# Designing a nanobody against the copper-sensing repressor CsoR

The target is the copper-sensing transcriptional repressor CsoR from Cyanophyceae: MNGTSKQNEPILSDSNDTKISEPNHNHTHSTHDHVHSEESLRKIVNRLSRIEGHIRGIKSMVQQNTPCPDVLLQIAAVRGAIDKVARIVLDEHLTECVARAAKDGNIDAEMEELKAALDRFLP

The starting nanobody is: QVQLVESGGGLVQAGGSLRLSCAASGFTVKLFFMYWYRQAPGKEREWVAAIYPGNGSTEYADSVKGRFTISRDNAKNTVYLQMNSLKPEDTAVYYCYVIRDGDYWGQGTQVTVSA

This is the structural model for those sequences.
């Protein structure tokens, strides 16, 4: 934890320790799903990294006493970018729910899970 | 409708210079952070430079500091990347990028630096 100094950041390559699932085991030959998840995760992380850099820029603008309207414009831009990330996450969840429903026939349960996810995102 | 159109790429010898342009339409470049990214074959797209809205403060990736300069011309609504002392590892497709109500990329312009 702790890795205060530098060590704390590069942690992200610890994908092996992440909770990816830890099955470590050969049955991951449904690996196609696993590969898909890794690619999707990377896409989301890259978008979040760009948003993080943007927020850092906004912080600098505030420290320099940039006029409020200019700061608000940048905050609005970040909010839109975050909404896009959330849309990507929701789209993937929806795809998984549909795939499970088609395979297992648990449509009511999958619909409830989807509704719960939407409720958490939409005010 | 947001549009970004890059130009100015080409083939250049190591040690040479190129200036890239990003003509923007659909928004005012002065009001937003404007970025250059690049992507070499087989690699992830990586950040190169940024110019701040308003006062035009700039930031650069360590790999290009001192060699590249981002600037803008507000009257032409255009952002530039002056690239000096080019190296073969600078070979990539260069993209202009803005985050507004979503993220927008240009089509990219190829820069090739020969040894």

Numbering is sequential along each chain. The starting site lies on target helices and has two parts. Binder L31, F32, F33, Y52 and P53 cover a largely uncharged patch that includes target H54, G57, M61, L73 and Q74. Binder E44 and D103 form salt bridges with a basic patch comprising target R42, R47 and R50.

All structures and binding effects here are computed, and none has been measured. Each round mutates the reference, meaning the best design so far.

## The uncharged patch and the basic patch

Round 1. Binder F33, in CDR1, rests against target H54, G57, M61 and Q74. What does F to T at position 33 do?

Prediction: The variant underperforms in silico and has no reliable pose. Small, polar threonine probably cannot cover the same surface.

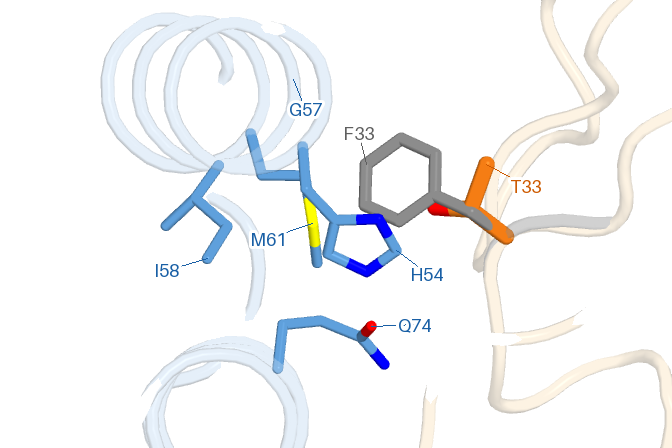
F to T at position 33, overlaid on the earlier pose, with the old side chain gray, the new one orange and target H54, G57, M61 and Q74 blue. Only one of the repeated predictions is pictured each time, with dashes for its possible hydrogen bonds; the text goes by what most predictions agree on, which may be fewer bonds.

Round 2. Binder G102, in CDR3, makes no consistent target contact. What follows from G to D at position 102?

Prediction: Predicted affinity rises, and this becomes the reference. D102 forms salt bridges with target R47 and K84 and lies against K84, while binder E44 gains packing against target R42. Charge pairing is the likely benefit.

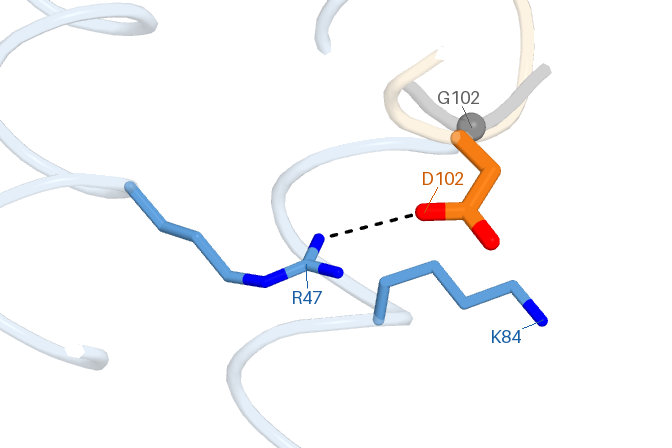
G to D at position 102 near target R47 and K84, with the old binder overlaid on the new pose.

Round 3. Binder D102 now pairs with target R47 and K84. How does D to Y at position 102 fare?

Prediction: It is inferior by the score, so D102 stays. The pose is uncertain, but neutral tyrosine cannot form salt bridges, which may explain the loss.

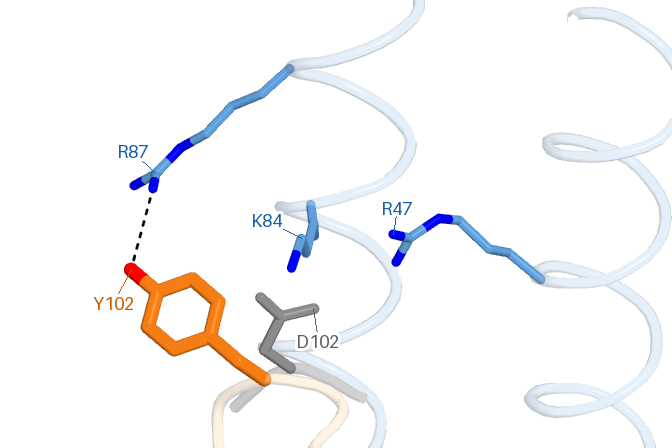
D to Y at position 102, with target R47, K84 and R87.

## The CDR1 and CDR2 face

Round 4. Binder Y52 lies against target G57, S60 and M61. What is the effect of Y to D at position 52?

Prediction: The predicted effect is negative, and no dependable pose emerges. A short, charged side chain probably suits this neutral surface less than a broad ring does.

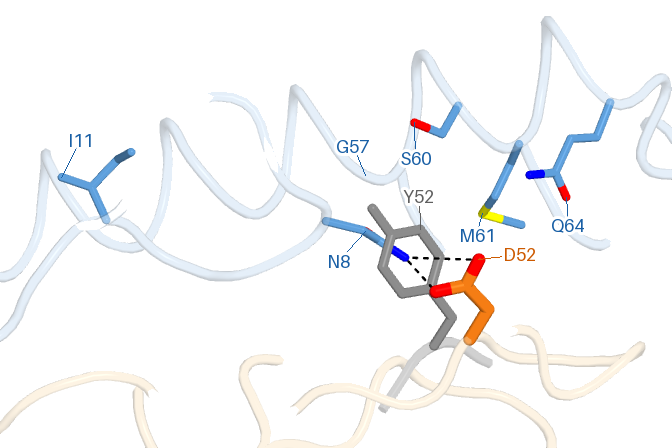
Y to D at position 52, with target G57, S60 and M61.

Round 5. Binder F33 still covers target H54, G57, M61 and Q74. What about F to V at position 33?

Prediction: Predicted affinity falls, with the pose unresolved. Valine is nonpolar, so hydrophobicity without phenylalanine's reach seems insufficient.

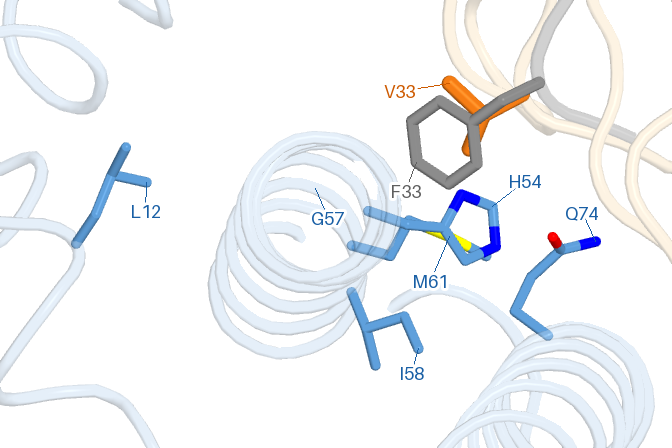
F to V at position 33, with target H54, G57, M61 and Q74.

Round 6. Binder E59 only grazes target Q7. What does E to Q at position 59 do?

Prediction: The two designs are about level by the score, and E59 stays. Q59 has no lasting contact, the pose shifts, and binder Y52 loses target G57. The charge appears to matter little in this reference.

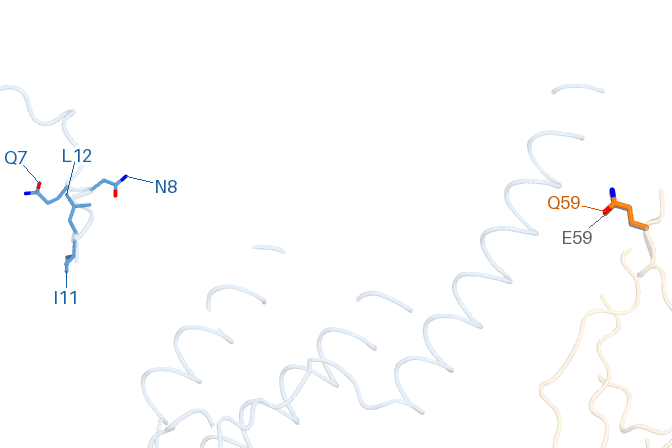
E to Q at position 59, with target Q7, N8, I11 and L12.

Round 7. Binder F33 sits on the uncharged patch, Y35 hydrogen-bonds to target H54, and binder A50 has no regular partner. What happens with F to L at position 33, Y to F at position 35 and A to L at position 50?

Prediction: The combination underperforms in silico and cannot be placed reliably. Losing the ring at 33 or the hydroxyl at 35 could be responsible, as could added bulk at 50.

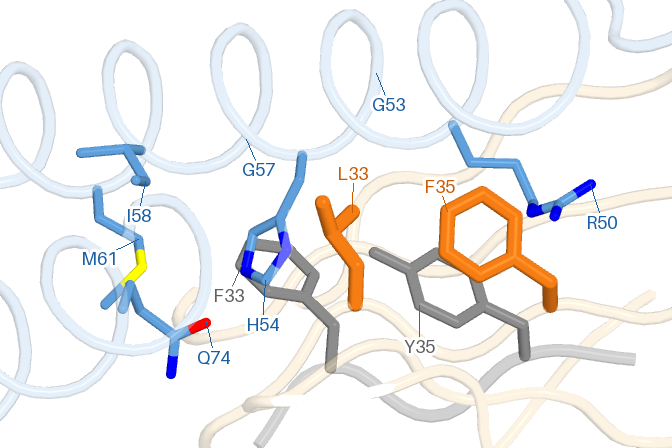
F to L at position 33 and Y to F at position 35, with target H54, G57, M61 and Q74.

Round 8. Binder F32 leans on target L73. How does F to L at position 32 compare?

Prediction: It is inferior by the score, and the reference stands. With no trustworthy pose, one can only infer that the ring fits target L73 better than a smaller, branched chain.

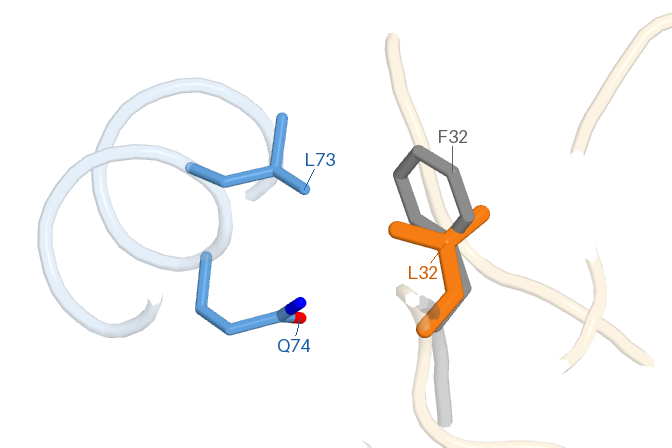
F to L at position 32, with target L73 and Q74.

## CDR3 and its neighbors on the target

Round 9. Binder D102 bridges target R47 and K84. What comes of D to F at position 102?

Prediction: Predicted affinity falls, and the pose is uncertain. As with tyrosine, a ring apparently cannot make up for the lost charge.

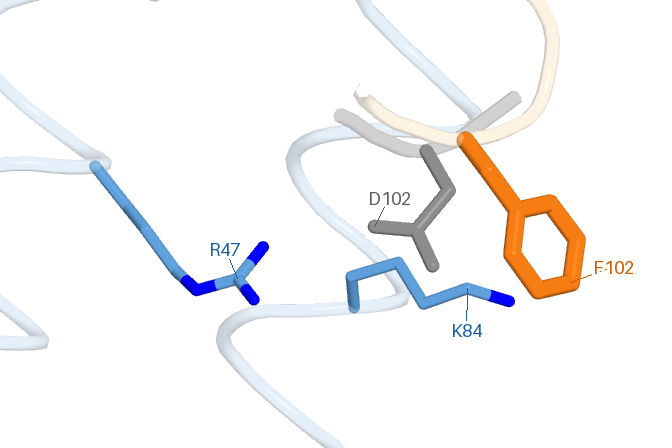
D to F at position 102, with target R47 and K84.

Round 10. Starting from those same salt bridges, what does D to R at position 102 do?

Prediction: The predicted effect is strongly negative. No reliable pose is found, but arginine would plausibly repel target R47 and K84 as well as forfeit the bridges.

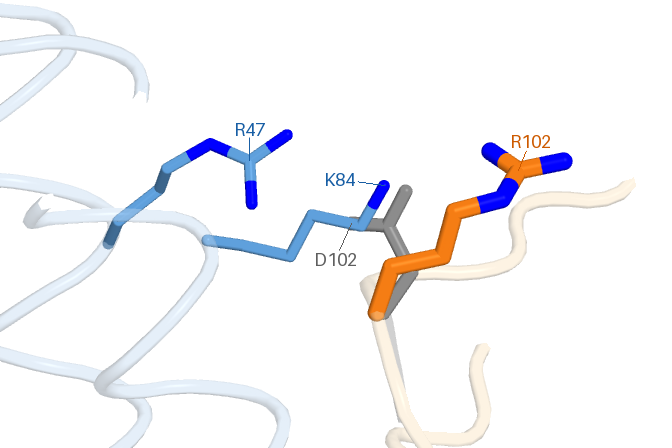
D to R at position 102, overlaid on the earlier pose beside target R47 and K84.

Round 11. Binder I99 presses against target H54 and A81. How does I to S at position 99 fare?

Prediction: It outperforms the reference in silico and replaces it. S99 only brushes target H54, A77 and A81, and the pose shifts. Binder Y35 trades its hydrogen bond to target H54 for packing against target P10, and binder W47 reaches target E9 and I11. Binder Y37 and E44 lose packing against target R50 and R42, respectively. The smaller residue may let the nanobody settle differently, though the contacts do not clearly explain the gain.

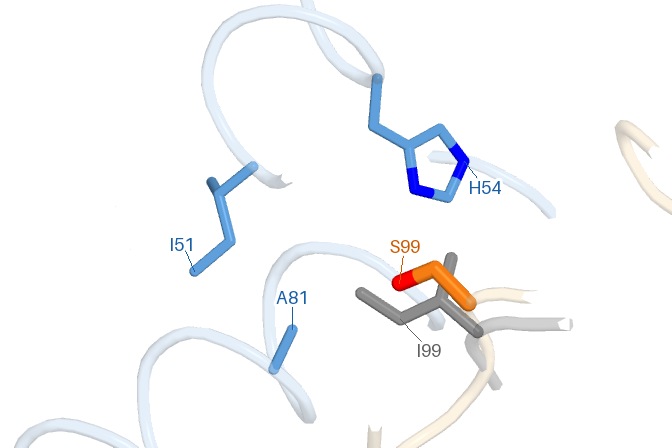
I to S at position 99, with target I51, H54 and A81.

Round 12. Binder D103 forms salt bridges with target R47 and R50. What follows from D to E at position 103?

Prediction: The variant is superior by the score, so E103 joins the reference. It lies along both arginines and keeps the bridge to R50. The pose shifts, with binder Y35 leaving target P10 and binder W47 leaving target E9 and P10. The longer side chain probably adds packing while preserving the charge.

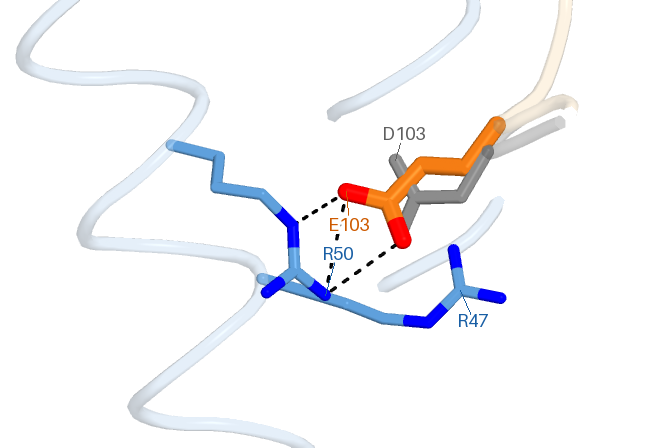
D to E at position 103, with target R47 and R50.

## Across the CDR loops

Round 13. Binder L31 touches target L73 and makes a backbone hydrogen bond to target Q74. What about L to F at position 31?

Prediction: Predicted affinity is about unchanged, and L31 stays. F31 keeps the hydrogen bond without the packing, suggesting that this side-chain contact contributes little.

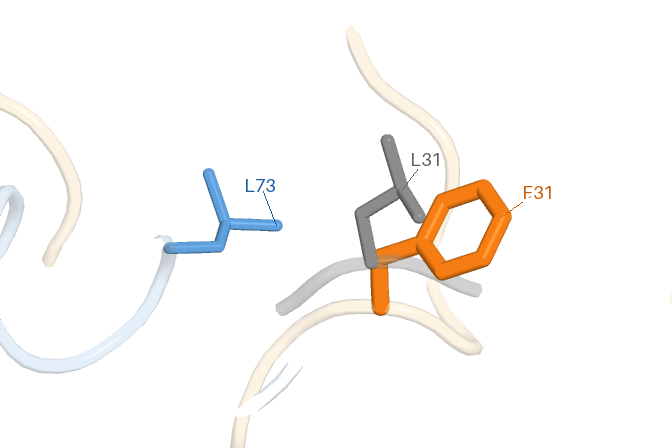
L to F at position 31, with target L73.

Round 14. Binder F33 spans target H54, G57, M61 and Q74. What does F to N at position 33 do?

Prediction: The variant underperforms by a wide margin in silico and lacks a dependable pose. A small polar amide is probably a poor substitute for the ring's nonpolar face.

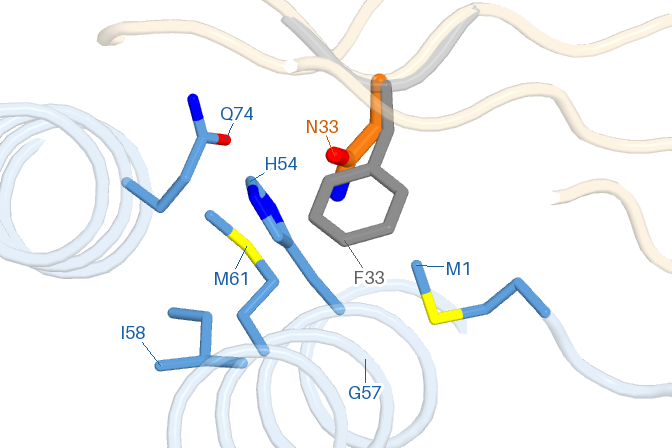
F to N at position 33, overlaid on the earlier pose beside target H54, G57, M61 and Q74.

Round 15. Binder F33 and P53 share target M61 and Q74, while binder E103 engages target R47 and R50. What happens with F to G at position 33, P to H at position 53 and E to S at position 103?

Prediction: Predicted affinity falls sharply, leaving the pose unresolved. Both patches probably suffer, but no single mutation can be blamed.

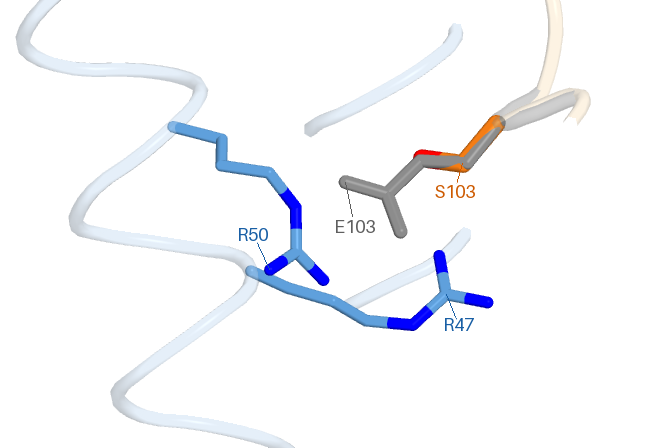
E to S at position 103, overlaid on the earlier pose beside target R47 and R50.

Round 16. Binder D102 still pairs with target R47 and K84. With S99 and E103 now in the binder, how does D to F at position 102 fare?

Prediction: The predicted effect is again negative. F102 finds no stable partner, and binder E103 loses packing against target R47. Binder W47 reaches target S5, and binder E59 hydrogen-bonds to the backbone of target N2, but these gains apparently do not offset the lost salt bridges.

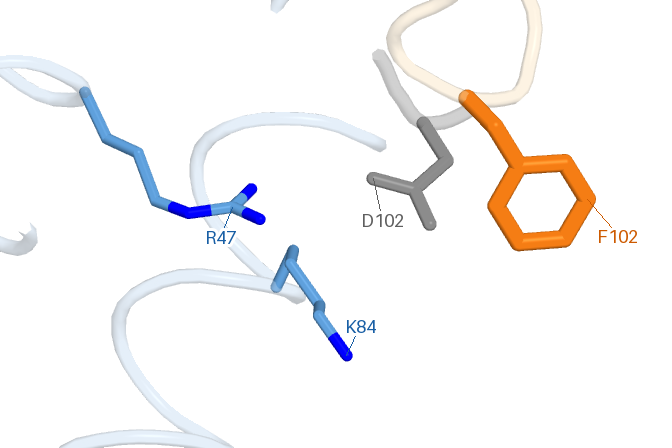
D to F at position 102, with target R47 and K84.

Round 17. Binder L31 contacts target L73 and Q74, binder S57 grazes target Q64, and binder R100 skims target A77 and A81. What comes of L to D at position 31, S to R at position 57 and R to T at position 100?

Prediction: The predicted effect is positive, and all three mutations enter the reference. D31 keeps leucine's contacts, R57 hydrogen-bonds to target S60, and T100 lightly touches target A77. Binder N55 loses its hydrogen bond to target Q64. The new bond, or less positive charge near a basic site, may help, but the contributions cannot be separated.

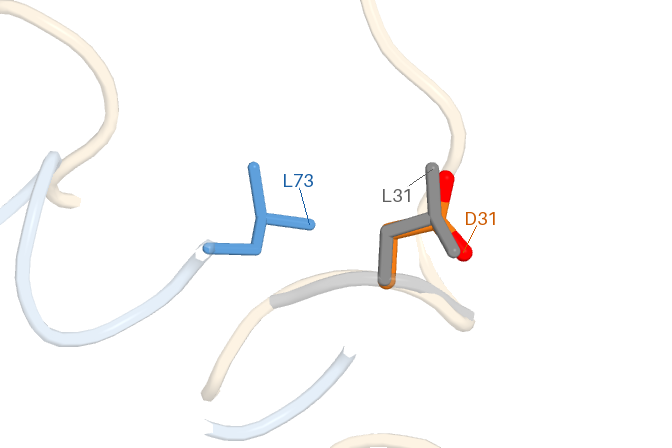
L to D at position 31, with target L73.

Round 18. Binder F33 now touches target M1 as well as H54, G57, M61 and Q74. What does F to Y at position 33 do?

Prediction: It is inferior by the score, so F33 stays. Y33 keeps the helical contacts and hydrogen-bonds to the backbone of target G57. The pose shifts: binder positions 33 and 35 lose target M1, while binder F32 gains target A77. Accommodating the hydroxyl may cost more than its bond returns.

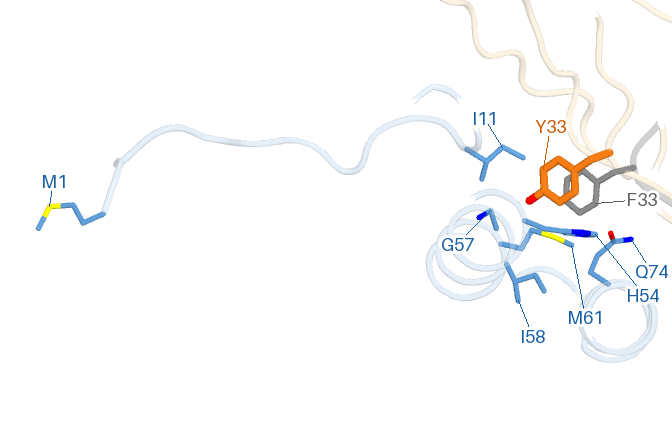
F to Y at position 33, with target M1, H54, G57, M61 and Q74.

## The whole interface

The best design comes from round 17 and has this sequence: QVQLVESGGGLVQAGGSLRLSCAASGFTVKDFFMYWYRQAPGKEREWVAAIYPGNGRTEYADSVKGRFTISRDNAKNTVYLQMNSLKPEDTAVYYCYVSTDDEYWGQGTQVTVSA

It carries the new residues D31, R57, S99, T100, D102 and E103 and far outperforms the start in silico. Confidence in its modelled interface is moderate.

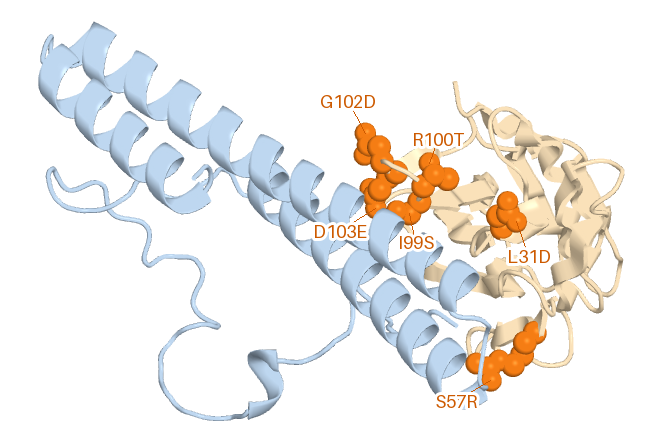
The final complex, with the target pale blue, the binder pale orange and side chains that differ from the start as orange spheres.

On the uncharged patch, the predictions favor aromatic side chains: binder F33 across target H54, G57, M61 and Q74, binder F32 against target L73, and binder Y52 against target S60 and M61. Binder position 31 is more tolerant, keeping its backbone hydrogen bond with every residue tried.

On the basic patch they favor acids, with binder D102 bridging target R47 and K84, and binder E103 bridging target R47 and R50 in the final model. Serine is preferred to isoleucine at binder position 99, while D31, R57 and T100 are supported only as a group. Contacts with the target's N-terminal loop vary between models and are a weaker guide.

The predictions argue against shrinking the rings at binder positions 32, 33 and 52, adding a hydroxyl at 33, or replacing the acid at 102 with an aromatic residue or, above all, a positive charge.